# Side-chain changes in a minibinder against an anti-sigma F factor antagonist

The target is the anti-sigma F factor antagonist from Clostridia. Its binding site combines a hydrophobic helical surface (L59, L63, I88, L91, A92) with small residues (S56, S57, G60, G64) and the arginines R67 and R87. Adjacent loops contribute the acidic E19, D21 and D55 and the nonpolar L22, L23 and F53.

Target sequence: MLLNTVTMDGSLVVKVKGELDLLTAETFRNLVERELNRGRAQNLILDMEHVSFIDSSGLGVILGRYRRIREQGGTMAIVGVKPHVKRILELAGIMGIIKIYEETDQALADVN

The binder has 79 residues and starts as: MKLTTKQLKQLIKEAIEQVDEFNPDQFDKDFDEIQANPTPETKRLHKVAKEFAREAGGPLAAKAAIAFFTAWRLLRRRQ

In silico complex, binder last:
């Protein structure tokens, strides 16, 4: 799993490449938590364009980040979800609480 | 105790039958427990569950992906 972050206009943009599962979830959690603790971003945008697999561990770390962002008054969004990952997010109820966009620019415009 | 791969697949099938929707509140508790000290058999179950989800396709693949923690709870009850 590869993770890249950038802060843009008060939003932390996290790009994930690979899998969000039992083996990678804690690394993702720790990185995002560290970046948010710097206090430079109120919103979180998760770019999943290159995510190939997600399971209940990955869903949990996504939901934990959603709770953290909501508690600080921000907005969380997801970008670039491939069809097989989108189906997992739908079954998990994520679509009812986190809005999904095709591209990062769309999410940035909406969370600000 | 070591379960066979066939027995682990059966646990996953049982977990899929029990899961209809993801429960985020129960998940946080399970996630913290699993991550604190994952056993070798928990790691084996995860590997088998992941392979099952990738092979299944369609709606069954999605259910298998979210059923891992339910399968893990079933594994613990047998120990």
């Amino acid at each position: 799993m590869l993770l890249n972050t950038v802060t843009m206009d008060g939003s932390l943009v996290v790009k994930v490449k690979g899998e969000l599962d039992l083996l990678t979830a804690e690394t993702f959690r720790n990185l995002v938590e560290r970046e948010l603790n710097r206090g430079r971003a109120q919103n979180l945008i998760l770019d999943m364009e290159h995510v190939s697999f997600i399971d209940s561990s990955g869903l949990g770390v996504i939901l934990g980040r959603y709770r953290r962002i909501r508690e600080q008054g921000g907005t969380m969004a997801i970008v670039g979800v491939k069809p097989h990952v989108k189906r997992i997010l739908e079954l998990a109820g994520i679509m009812g609480i986190i809005k999904i966009y095709e591209e990062t620019d769309q999410a940035l415009a909406d969370v600000n | 105790m070591k379960l066979t791969t066939k027995q682990l697949k059966q646990l996953i099938k049982e977990a899929i039958e029990q899961v209809d929707e993801f429960n985020p509140d129960q998940f946080d508790k399970d996630f913290d427990e699993i991550q604190a000290n994952p056993t070798p058999e928990t790691k084996r179950l995860h590997k088998v569950a992941k392979e099952f989800a990738r092979e299944a396709g369609g709606p069954l693949a999605a259910k298998a992906a979210i059923a891992f923690f339910t399968a893990w709870r079933l594994l613990r009850r047998r120990q």

Every structure and every judgement about binding here comes from computation, not experiment. Each round is compared with the baseline, the best design up to that point.

## Round 1: D28->E

D28->E, in binder helix 2, is predicted to be strongly advantageous and becomes the baseline. The aspartate forms a salt bridge with target R67, whereas the glutamate pairs with target R29 and R65 and rests against G60. The extra methylene probably helps the charge reach the surrounding arginines.

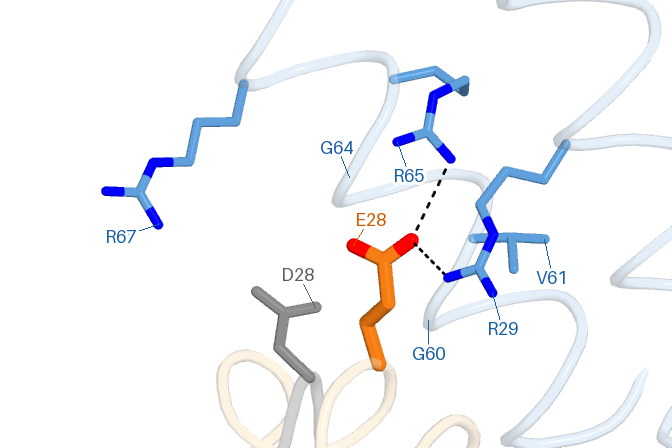
D28->E, with the old side chain in gray, the new one in orange, and target residues including R29, G60, R65 and R67 in blue. These views use one predicted model apiece and draw its polar contacts as dashes; the text counts only contacts that most of the models share.

## Round 2: K50->R/P59->E/I66->V

This combination is predicted to be advantageous and is carried forward. In binder helix 3, arginine keeps the lysine's salt bridges to target E19 and D21. In helix 4, E59 pairs with target R87 where proline had no stable contact, and V66 extends the isoleucine's packing on target L91 to I88 and A92. Any of these could account for the gain. Binder E28 meanwhile leaves target R29 and R65, so those pairings are not fixed.

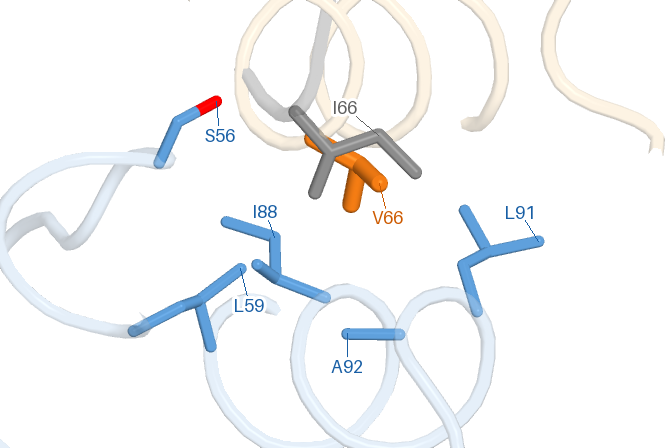
I66->V beside target S56, L59, I88, L91 and A92.

## Round 3: F22->I/F31->D/F69->G

Replacing these three phenylalanines is predicted to be advantageous, and the baseline takes up all three changes. Binder loop residue 22 loses contact with target A92 and G93. In helix 2, D31 trades broad aromatic packing for a hydrogen bond to target S57, although it lies near the like-charged target E26. In helix 4, G69 keeps only a backbone hydrogen bond to target S56.

The contacts do not readily explain the gain, though less bulk near the serines may let the binder settle better. In this baseline, binder E28 lies against target G60 and G64 and pairs with R67.

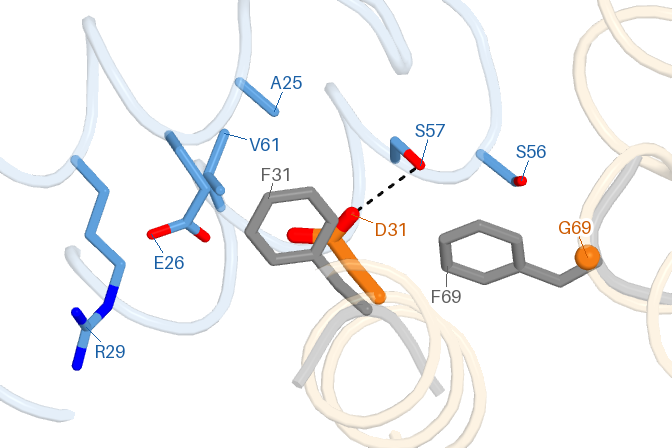
F31->D and F69->G near target E26, S56, S57 and V61.

## Round 4: K43->H

K43->H is predicted to be tolerated, with no real gain, and the baseline stays. The lysine in binder helix 3 only grazes target L22, and histidine brushes L22 and L23, suggesting a peripheral position.

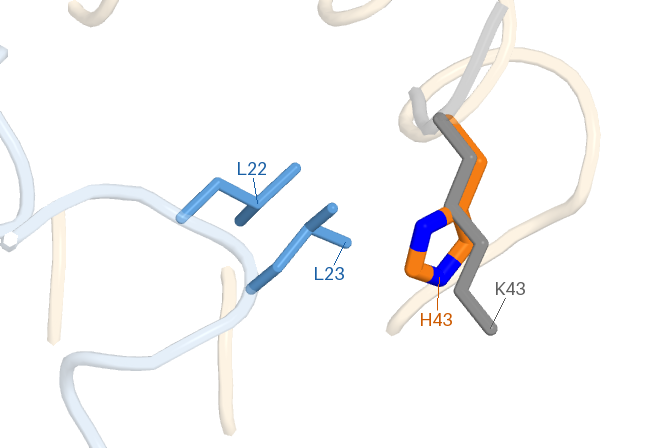
K43->H next to target L22 and L23.

## Round 5: K43->H/A49->L/A65->L

Adding two leucines to K43->H is also predicted to be tolerated, and the set is not kept. Binder residue 49, in helix 3, has no lasting target contact in either form. L65, in helix 4, reproduces the alanine's packing on target F53, D55 and I88 and its main-chain hydrogen bond with S56.

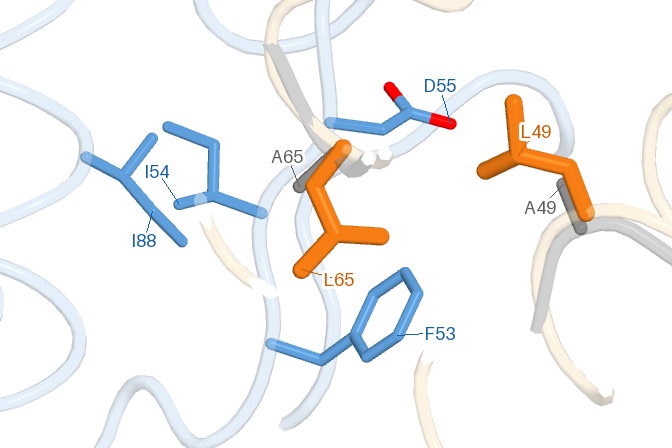
A65->L and A49->L with target F53, I54, D55 and I88.

## Round 6: H46->N/R50->W/V66->I

The prediction for this set is severely damaging. Tryptophan still meets target F53 but cannot form the arginine's salt bridges to E19 and D21. In binder helix 3, N46 hydrogen-bonds to target D55 instead of D21 and loses L23, while I66 keeps the valine's partners. Leaving the acidic loop without a countercharge is a plausible cause, though it is not isolated.

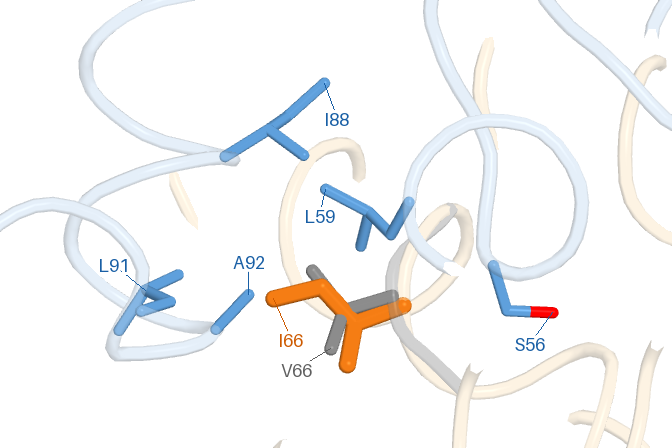
V66->I among target L59, I88, L91 and A92.

## Round 7: E28->W/E59->P/G69->F

Together these changes are predicted to be highly damaging. Binder W28 lies on target L63 and R67 without a salt bridge, P59 gives up the pairing with target R87, and F69 returns a ring to target S56 and S57. Lost charge pairing and renewed bulk may both contribute.

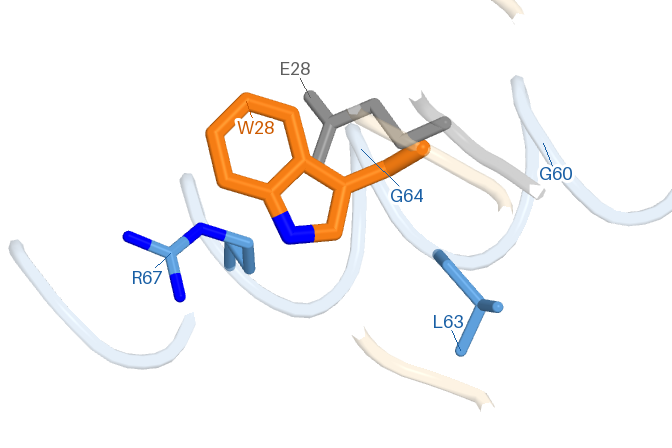
E28->W near target G60, L63, G64 and R67.

## Round 8: P40->E/K43->H/A65->L

This trio is predicted to be tolerated and leaves the baseline in place. Binder residue 40, in helix 3, makes no persistent target contact as proline or glutamate. H43 again skims the target's loop leucines, and L65 keeps the alanine's partners.

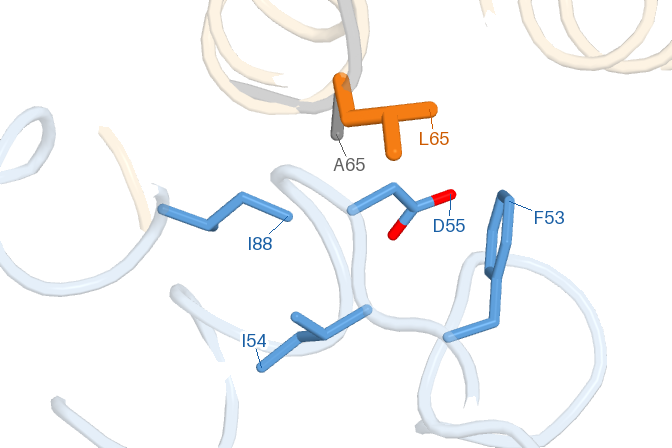
A65->L against target F53, I54, D55 and I88.

## Round 9: N23->T

N23->T is predicted to be neutral and is not adopted. Neither side chain at this binder loop position engages the target consistently, which fits the lack of effect.

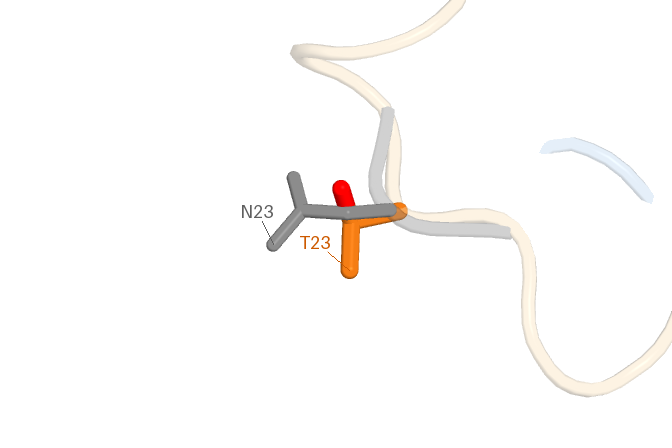
N23->T, with no target residue close enough to be drawn.

## Round 10: A65->L

On its own, A65->L is predicted to be tolerated, so the baseline keeps alanine. Leucine meets the same target F53, D55 and I88, while neighbouring binder V66 exchanges target A92 for L59. The main-chain bond to target S56 persists, and the extra bulk apparently adds little.

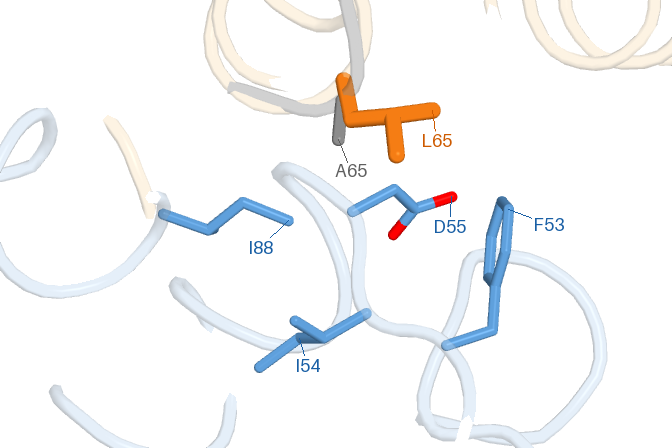
A65->L beside target F53, I54, D55 and I88.

## Round 11: F27->I

F27->I, in binder helix 2, is predicted to be tolerated without displacing the baseline. Isoleucine covers the same target S56, L59, L63 and A92 as phenylalanine, so this largely nonpolar patch seems not to need an aromatic ring.

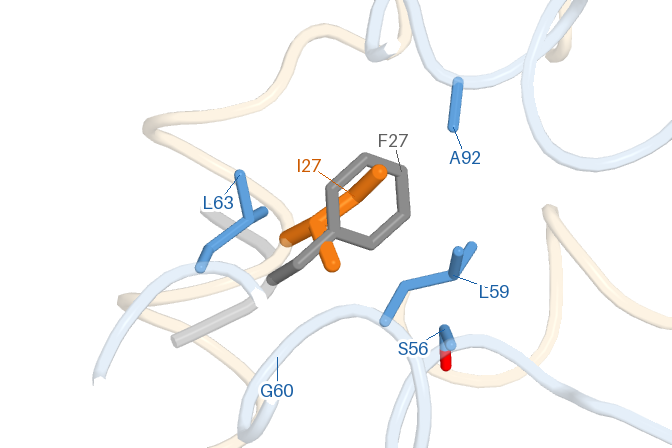
F27->I against target S56, L59, L63 and A92.

## Round 12: F27->M/E28->W/F68->E

These changes are predicted to be very damaging. Binder M27 loses target L63 and A92, and W28 again forfeits the salt bridge to target R67. In helix 4, E68 replaces packing on target L22 with a negative charge close to target D55. Each is a credible liability, and their shares cannot be separated.

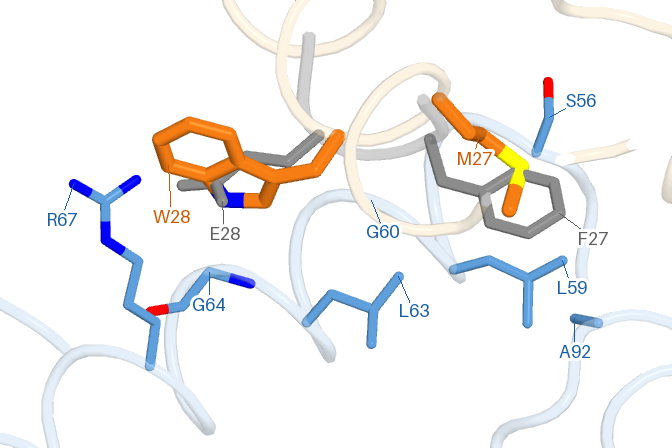
F27->M and E28->W near target L59, L63, G64, R67 and A92.

## Round 13: F27->W

F27->W alone is predicted to be severely damaging. Tryptophan touches the same target residues as phenylalanine, but binder P24 loses target I97 and binder V66 loses target A92. Since isoleucine is accepted here, the indole may simply be too large for the surrounding surfaces to fit closely.

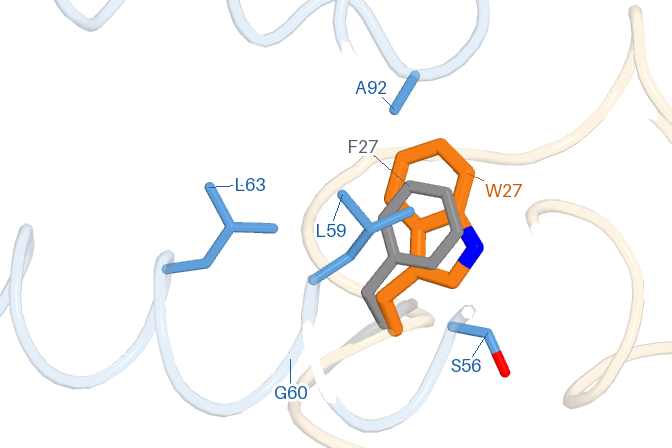
F27->W against target S56, L59, L63 and A92.

## Round 14: F27->I/P38->L/K43->H

The design is predicted to tolerate this set, but gains nothing, and the baseline is unchanged. Binder I27 retains the phenylalanine's partners. L38, in a binder loop, just reaches target L22 where proline had no regular contact, and H43 remains marginal.

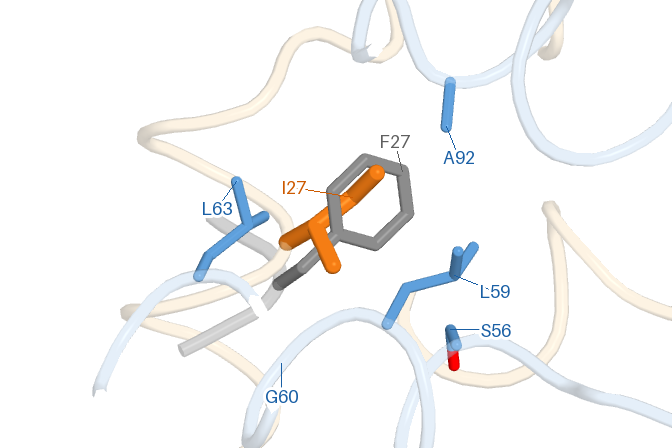
F27->I beside target S56, L59, L63 and A92.

## Round 15: D31->Y/K63->I/V66->K

This combination is predicted to be damaging. Binder Y31 packs broadly and hydrogen-bonds to target E26, but loses the aspartate's bond to S57. Binder residue 63, in helix 4, only grazes target L91 in either form. K66 bonds to the backbone of target L91 but loses I88 and brings charge to a hydrophobic patch. That charge, or the return of a ring at 31, may outweigh the new contacts.

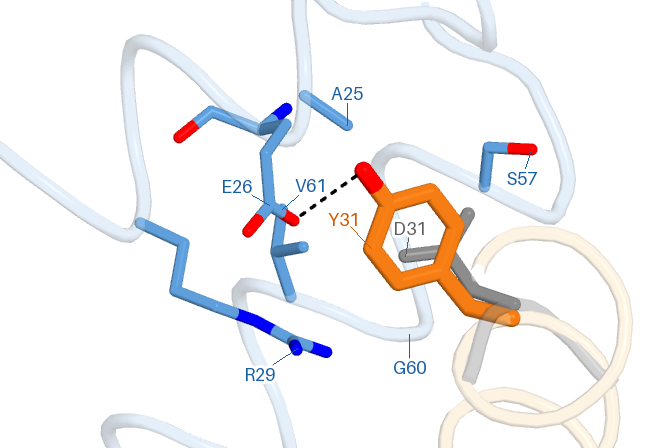
D31->Y near target A25, E26, S57 and V61.

## Round 16: E28->K/D31->E/Q35->W

A strongly damaging effect is predicted for these helix 2 changes. Binder K28 puts a positive charge beside target R67. E31 leaves target S57 for salt bridges with R29 and R65, and W35 packs on target L22 and S57 in place of the glutamine's hydrogen bond to the L22 backbone. Repulsion at 28 is a likely contributor, and the new salt bridges do not rescue the set.

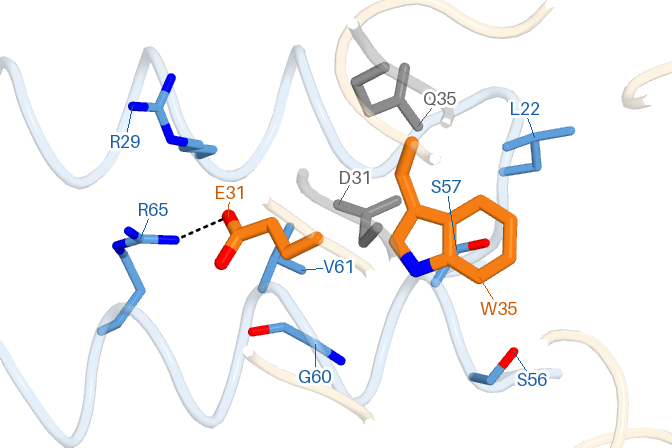
D31->E and Q35->W with target L22, R29, S57, V61 and R65.

## Round 17: A49->L

A49->L is predicted to be tolerated and is not retained. The binder's leucine makes glancing contact with target F53, which alanine does not reach, apparently too little to matter.

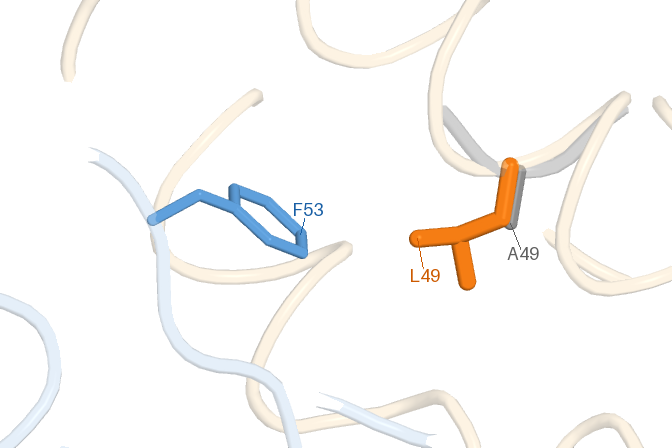
A49->L near target F53.

## Round 18: F27->I/R50->K/A65->M

These changes are predicted to be damaging. Binder I27 loses target S56, M65 loses target I88, and K50 keeps the arginine's salt bridges to target E19 and D21. Because F27->I is tolerated alone, suspicion falls on the other two changes or on the combination.

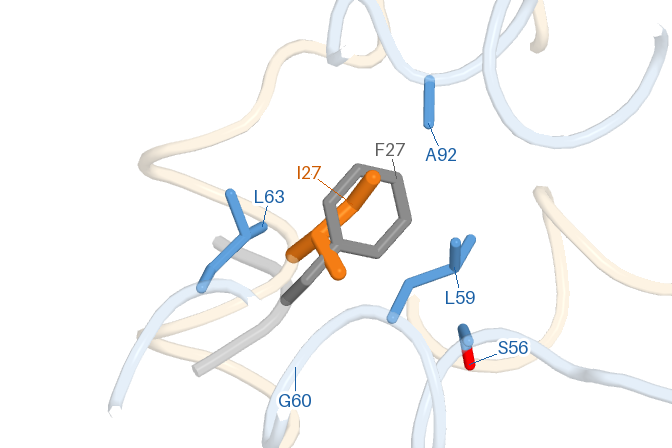
F27->I with target S56, L59, L63 and A92.

## Round 19: E28->N/D31->N/H46->W

This set is predicted to be heavily damaging. Binder N28 touches target L63 but loses the R67 salt bridge, and N31 moves its hydrogen bonding from target S57 to S56. W46 covers target D21, L22 and L23 and bonds to D55 instead of D21. Removing negative charge from helix 2 may be responsible, although the tryptophan's bulk cannot be excluded.

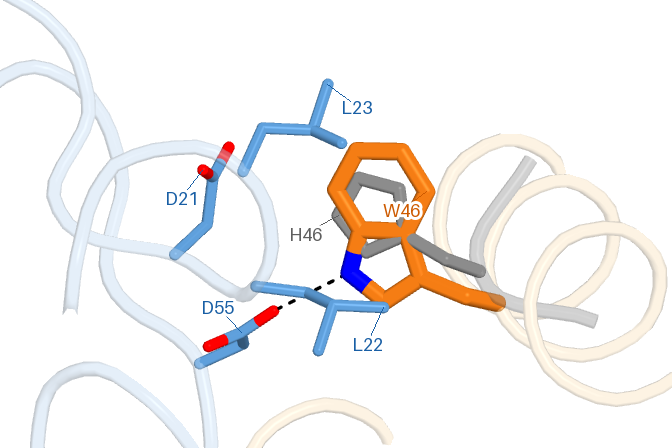
H46->W beside target D21, L22, L23 and D55.

## The resulting design

The best design is the round 3 baseline, carrying F22->I/D28->E/F31->D/K50->R/P59->E/I66->V/F69->G. Its interface is modelled with confidence and is predicted to be far better than the starting one.

Final sequence: MKLTTKQLKQLIKEAIEQVDEINPDQFEKDDDEIQANPTPETKRLHKVAREFAREAGGELAAKAAVAFGTAWRLLRRRQ

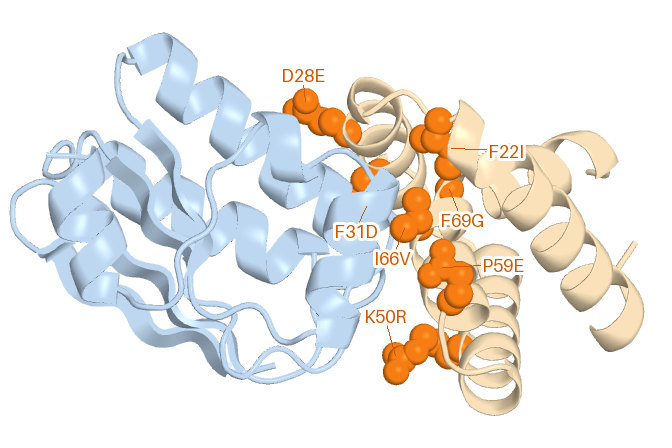
The final complex, with the target in pale blue, the binder in pale orange and the side chains that differ from the start as orange spheres.

## What this target wants from a binder

The predictions favor charges that complement the target. The clearest case is glutamate at binder position 28, facing the arginines around target G60 and G64. Arginine at binder 50, against target E19 and D21, and glutamate at 59, against target R87, are supported only by combined changes.

They also favor moderate hydrophobic side chains: phenylalanine or isoleucine at binder 27 on target L59, L63 and A92, alanine or leucine at 65 on target F53 and I88, and valine at 66 on target I88, L91 and A92. The best design places the small D31 and G69 by the target's serines, and H46, Q35 and F68 around target L22. Binder positions 23, 40, 43 and 49 appear permissive for the changes tried.

The firmest thing to avoid is tryptophan at binder 27. Less directly, the predictions argue against removing or reversing the charge at 28, stripping it from 50, restoring rings at 31 or 69, and placing lysine at 66 or an acid at 68.